# Fitting a minibinder to a GYD domain protein

A strand edge beside a helix poses a mixed chemical problem: a binder must meet backbone hydrogen-bonding groups while fitting around both hydrocarbon and charged side chains. Such is the site on this GYD domain-containing protein from a Thermoplasmata archaeon.

Target sequence: MLFHVTHVHTPETCPSDDPERIKATFGKMLSIADELGVTVHSLYSNNIAHTMYMVVESDSAESISKMMDPTLKIAHAEISPIVDAHEVMNRLMENPSS

Starting minibinder: SIADEIWRLPSRLIPEVGKSPAAREHIDAVLGSNDYKLVVRLDDKGRKVLTFSNAVVGKSLRIEFAPDGTVTVILSVDGKEIKRFTNNLNQ

All structures here are computed, and every verdict on binding is a prediction from the modeled interface, not a measurement.

Initially, L38 and V40 in the binder's first strand form backbone hydrogen bonds with target I79 and A77. Its first helix lies against target M1, F3, D59, A61 and E62, and its second strand reaches target S65, D69 and L72. Each mutant is made from, and compared with, the incumbent, the best design so far.

## The first helix and the loop before the first strand

The mutant with R to Q at position 12 looks like a wash in the prediction. Binder R12, in the first helix, forms a salt bridge with target E62, whereas neutral glutamine finds no lasting partner. The bridge seems worth little, perhaps because water competes for both charges. The incumbent keeps R12.

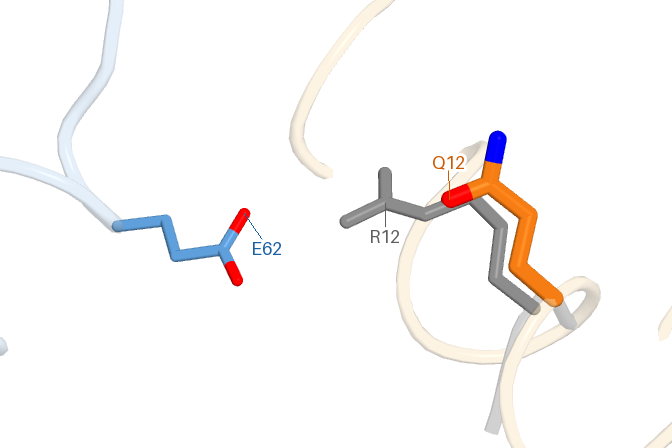
R to Q at position 12, with the old side chain in gray, the new one in orange and target E62 in blue. These views use one predicted model apiece and draw its polar contacts as dashes; the text follows the consensus of the predictions, so the two can differ.

The variant with N to G at position 34 is predicted to engage the target about as strongly as the incumbent. The loop asparagine rests against target M1 and P81, while glycine only grazes P81. That packing appears dispensable, but with nothing gained, N34 stays.

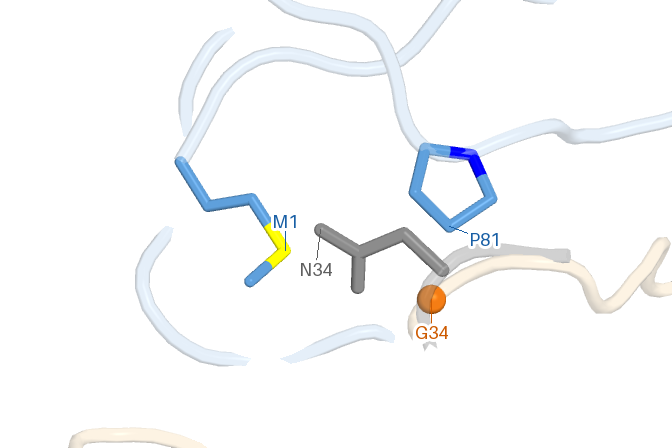
N to G at position 34, beside target M1 and P81.

## The strands against the target

With L to F at position 38 and K to I at position 48, modeled binding drops sharply. Binder L38 lies against target I79, while binder K48 hydrogen-bonds to the backbone of target S65 and forms a salt bridge with D69. The mutant cannot be placed reliably, so its contacts are unknown. A bulky ring, a lost charge or both could be responsible, and neither edit is kept.

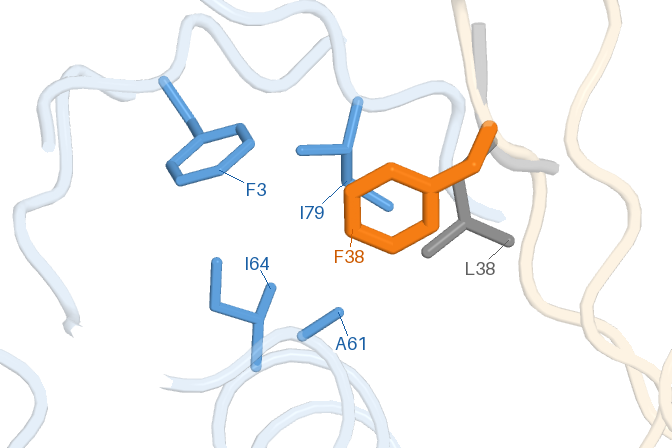
L to F at position 38, among target F3, A61, I64 and I79.

The mutant with L to Y at position 42 looks like a large step backward in the model. This first-strand leucine touches target L72 and K73, but tyrosine retains only L72. Binder V40 also loses its packing with target S65, and binder K48 with target L72. The larger ring probably unsettles its neighbors, and leucine stays.

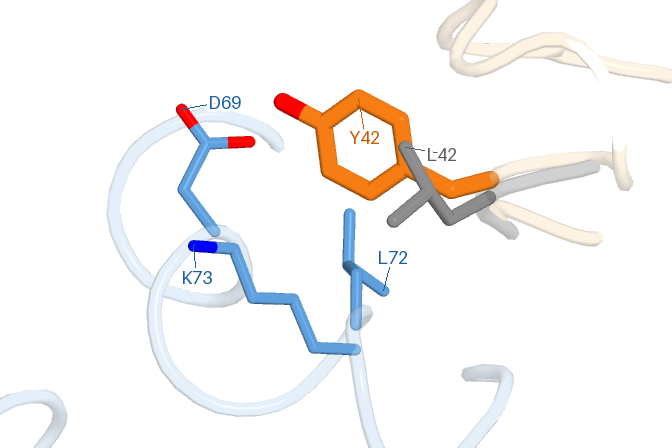
L to Y at position 42, with target D69, L72 and K73.

## Around the target's loop and strand residues

The variant with E to Q at position 5 is expected to bind about as well as the incumbent. Either side chain, projecting from the first helix, merely brushes target D59 and S60. The charge seems unimportant in this setting, and E5 remains.

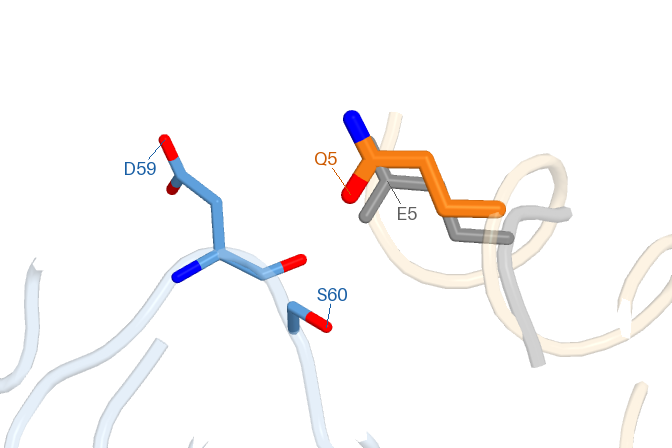
E to Q at position 5, near target D59 and S60.

With Y to H at position 36 and R to M at position 41, predicted binding falls. The loop histidine meets target P81 as tyrosine does, and methionine in the first strand skims target L72 and H76 as arginine does. These contacts do not explain the loss, and the pair is set aside.

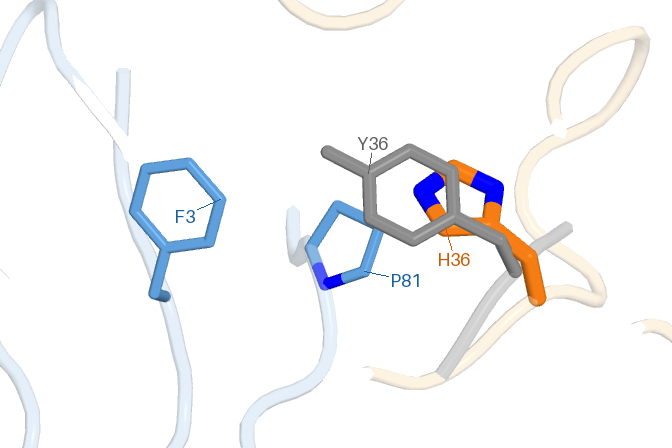
Y to H at position 36, with target F3 and P81.

The mutant with Y to F at position 36 looks like an improvement in predicted binding and becomes the incumbent. Both rings sit against target P81, and only the hydroxyl is removed. A wholly nonpolar ring plausibly suits proline's hydrocarbon surface better. The more polar histidine fits this reading, although its result involves a second edit.

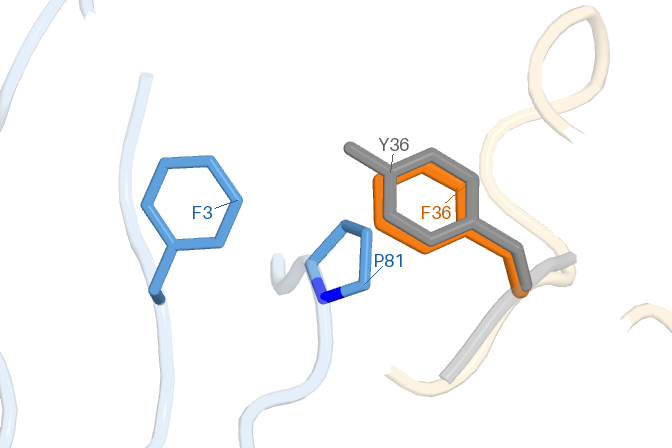
Y to F at position 36, with target F3 and P81.

## The first helix and the neighboring strands

The variant with L to Y at position 9 and S to T at position 33 is predicted to engage the target more strongly, and both edits carry forward. Tyrosine takes over leucine's packing against target E62, while loop position 33 has no persistent contact either way. Binder E5 now meets target S60 and approaches the like-charged E62, and binder N34 picks up packing with target M1. The broader ring may seat the helix better, but neither edit is tested alone.

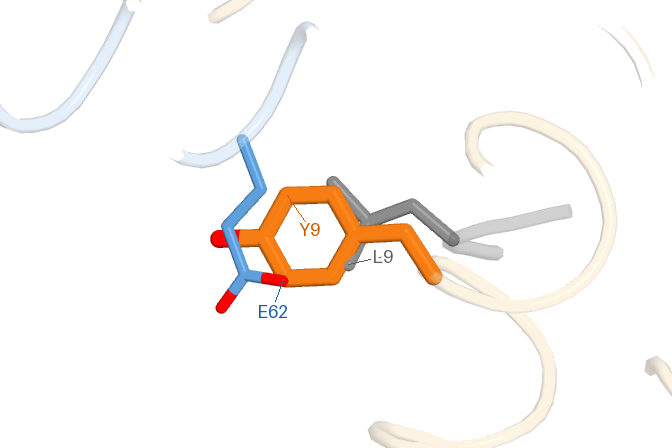
L to Y at position 9, beside target E62.

With L to N at position 38, modeled binding falls steeply, so leucine stays. Asparagine preserves the backbone hydrogen bond to target I79 but loses the packing against it, and binder N34 parts from target M1. Because the two side chains are similar in size, this single edit suggests that strand pairing needs the support of a well-fitted nonpolar group.

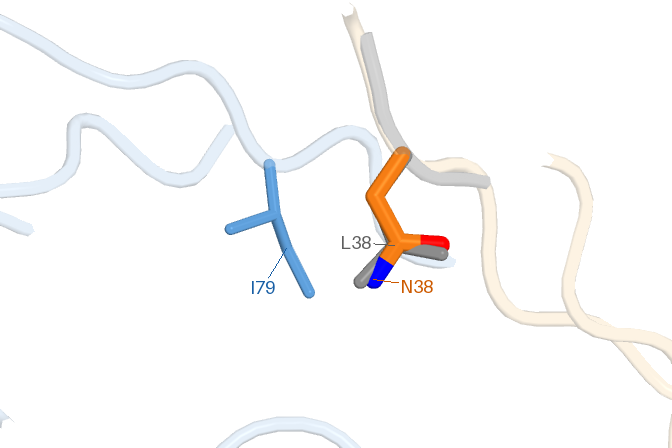
L to N at position 38, beside target I79.

The mutant with I to T at position 2 and F to L at position 52 looks like a step backward in the prediction and is dropped. Binder I2 spans target M1, F3, D59 and S60, whereas threonine reaches only M1. In the second strand, leucine loses the contact that F52 makes with target A61. Both edits remove nonpolar surface, so either could account for the decline.

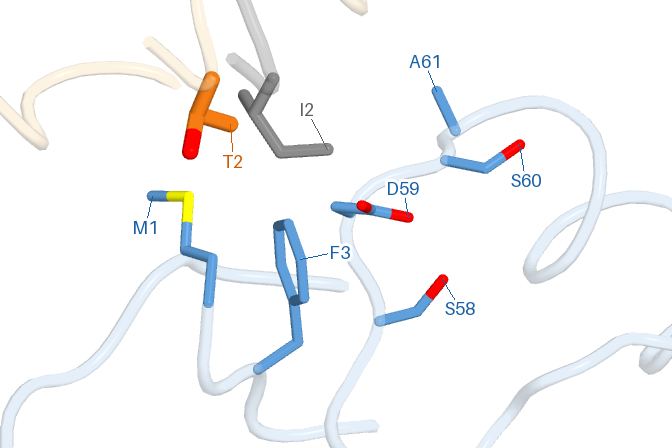
I to T at position 2, with target M1, F3, S58, D59, S60 and A61.

The variant with Y to E at position 9 and R to D at position 12 is predicted to bind less strongly and is not kept. Both positions lose contact with target E62. Nearby, binder I6 and W7 gain contacts while binder I2 leaves target F3, D59 and S60. Since losing the salt bridge alone was tolerated earlier, repulsion from E62 or loss of the tyrosine packing is the likelier cause.

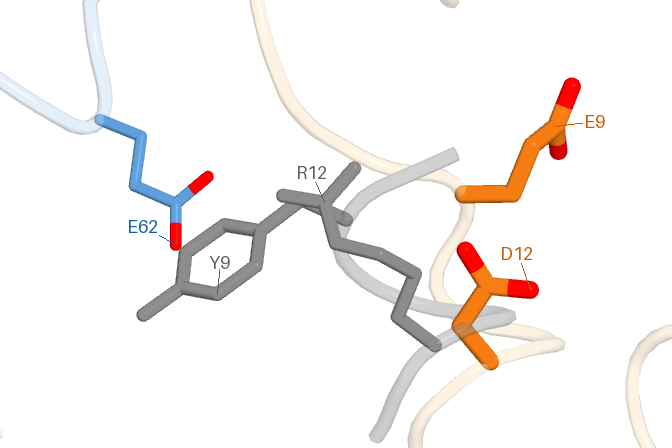
Y to E at position 9 and R to D at position 12, with target E62.

With W to F at position 7 and L to E at position 50, predicted binding rises, and both edits enter the incumbent. Neither ring at helix position 7 holds a target contact. In the second strand, glutamate replaces leucine's packing against target S65 with a hydrogen bond, and binder K48 gains a hydrogen bond to the same serine. Polar partners plausibly suit its hydroxyl, though position 7 may contribute indirectly.

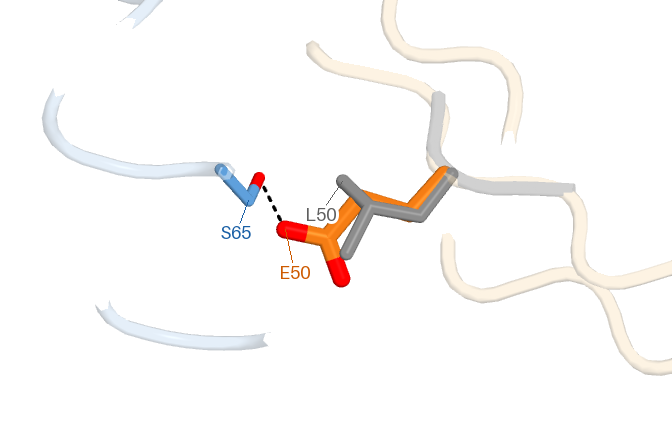
L to E at position 50, beside target S65.

## The first strand and the scaffold behind it

The mutant with K to E at position 19 and R to E at position 41 looks like a setback in the model and is discarded. Position 19, in the second helix, stays off the target, and position 41 still skims target L72 and H76. Binder I2 loses target F3, however, and binder E5 loses a hydrogen bond that the incumbent makes to the backbone of target A61. The added negative charge may be unwelcome at this rather acidic site.

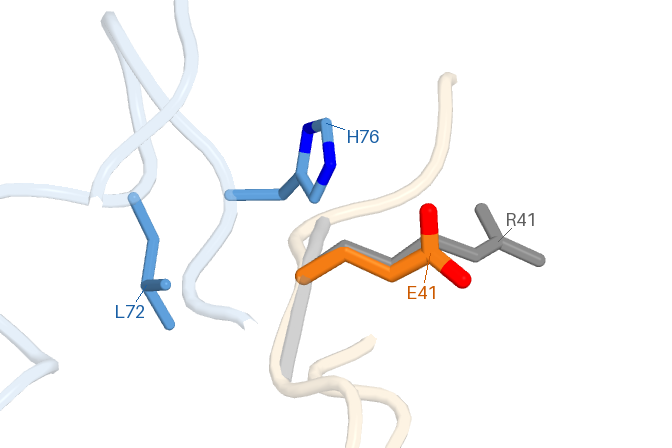
R to E at position 41, near target L72 and H76.

The variant with E to I at position 5 and L to K at position 38 is predicted to engage the target far less strongly. Isoleucine gives up hydrogen bonds to target S60 and A61. Lysine keeps both pairing and packing with target I79 and even hydrogen-bonds to S65, but binder I2, K48 and F52 all lose contacts. Burying a charge may be costly, though the two effects cannot be separated. Neither edit survives.

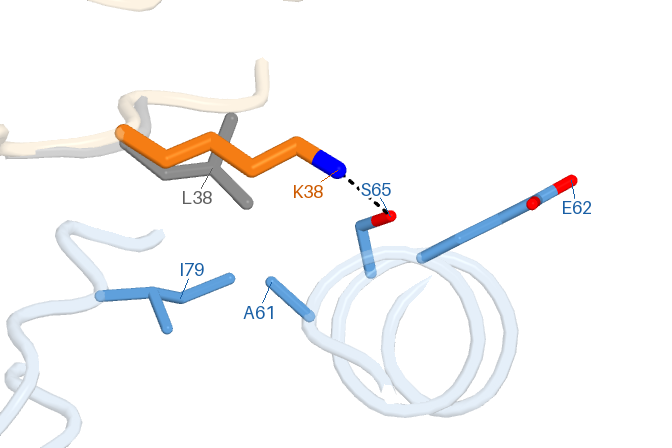
L to K at position 38, among target A61, E62, S65 and I79.

With V to I at position 17 and I to V at position 82, computed binding drops, and the incumbent stands. These positions, in the second helix and fifth strand, make no sustained target contact before or after. Binder E5 loses its hydrogen bond to target A61, but the contacts do not reveal why.

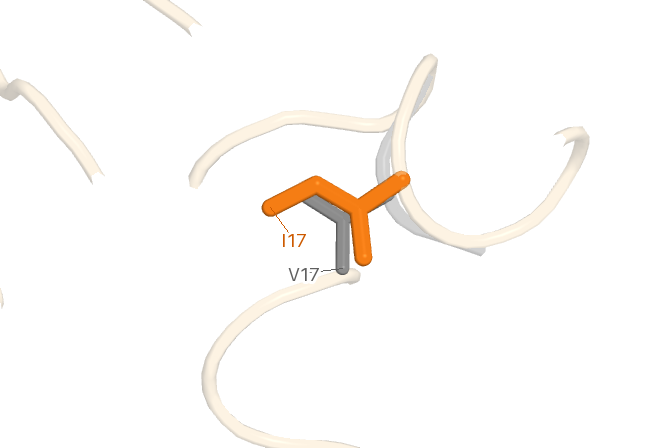
V to I at position 17, with no target residue close enough to draw.

The mutant with D to K at position 28 looks like a major step backward in the prediction and is rejected. Neither residue at this third-helix position holds on to the target, yet the binder shifts. Its V17 meets target E62, and its F36 and L38 meet target A61, while its I2 leaves target M1 and F3. The charge reversal may alter the binder's internal interactions or its preferred docking.

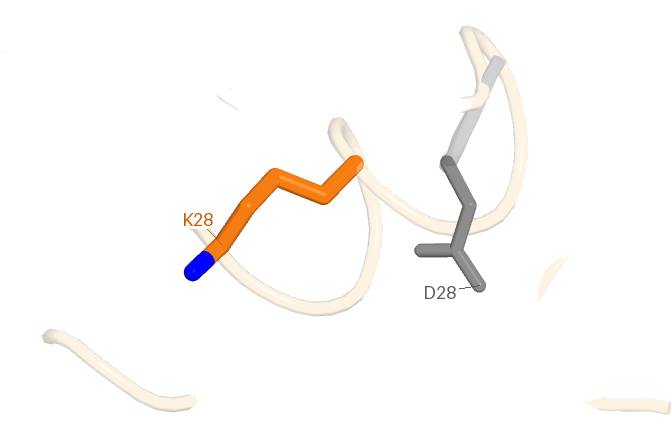
D to K at position 28, with no target residue near enough to show.

The variant with R to E at position 41 and N to H at position 87 is expected to bind less strongly and is left behind. Position 41 retains its glancing contact with target L72 and H76, and position 87, in the fifth strand, stays out of the interface. Binder E5 again loses its hydrogen bond to target A61, suggesting an indirect effect.

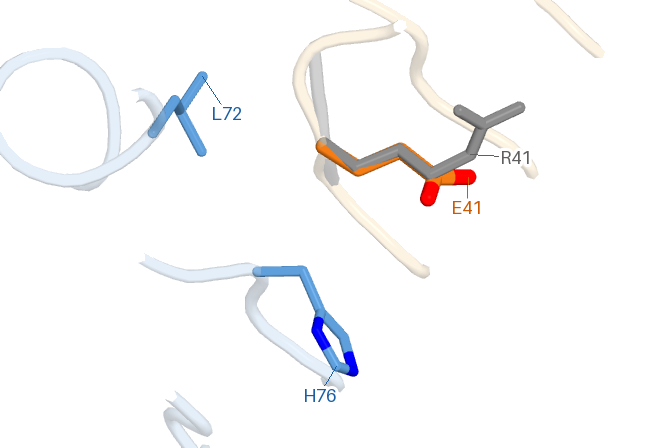
R to E at position 41, beside target L72 and H76.

With G to A at position 18 and R to E at position 41, modeled binding declines, and neither edit is adopted. Position 18, in the second helix, has no stable target partner either way, and position 41 remains marginal. Binder E5 loses its packing with target S60 and its bond to A61. Every mutant replacing R41 fares worse, which implicates the arginine, although each carries another edit.

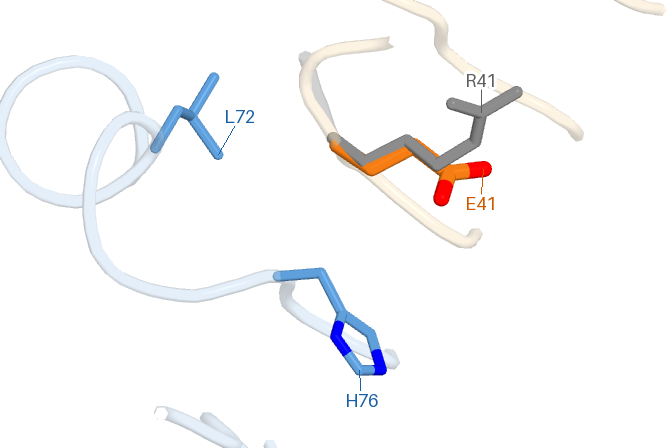
R to E at position 41, shown with target L72 and H76.

## What the whole interface asks for

The best design carries Y to F at position 36, L to Y at position 9, S to T at position 33, W to F at position 7 and L to E at position 50. Its interface is modeled with confidence, and its predicted binding is far better than the starting design's.

Final sequence: SIADEIFRYPSRLIPEVGKSPAAREHIDAVLGTNDFKLVVRLDDKGRKVETFSNAVVGKSLRIEFAPDGTVTVILSVDGKEIKRFTNNLNQ

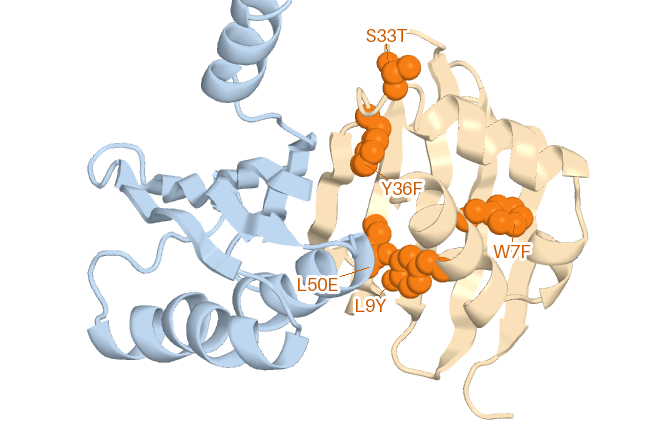
The final complex, with the target in pale blue, the binder in pale orange and side chains that differ from the start as orange spheres.

The predictions favor a binder strand paired with target A77 and I79 and lined with aliphatic side chains: L38 against target I79, V40 against target S65 and L72, and L42 against target L72 and K73. They also favor a nonpolar ring at binder position 36, over target P81.

Less directly, paired edits support hydrophobic bulk at binder positions 2 and 52, tyrosine at 9 against target E62, and polar K48 and E50 around target S65, with the lysine also bridging to target D69. Loss of the hydrogen bond from binder E5 to target A61 accompanies several predicted declines.

The predictions argue against polar or bulky replacements at binder position 38, tyrosine at 42, acids together at 9 and 12, lysine at 28 and, tentatively, replacing R41. Even positions away from the target deserve care, since they may determine how the contacting residues sit.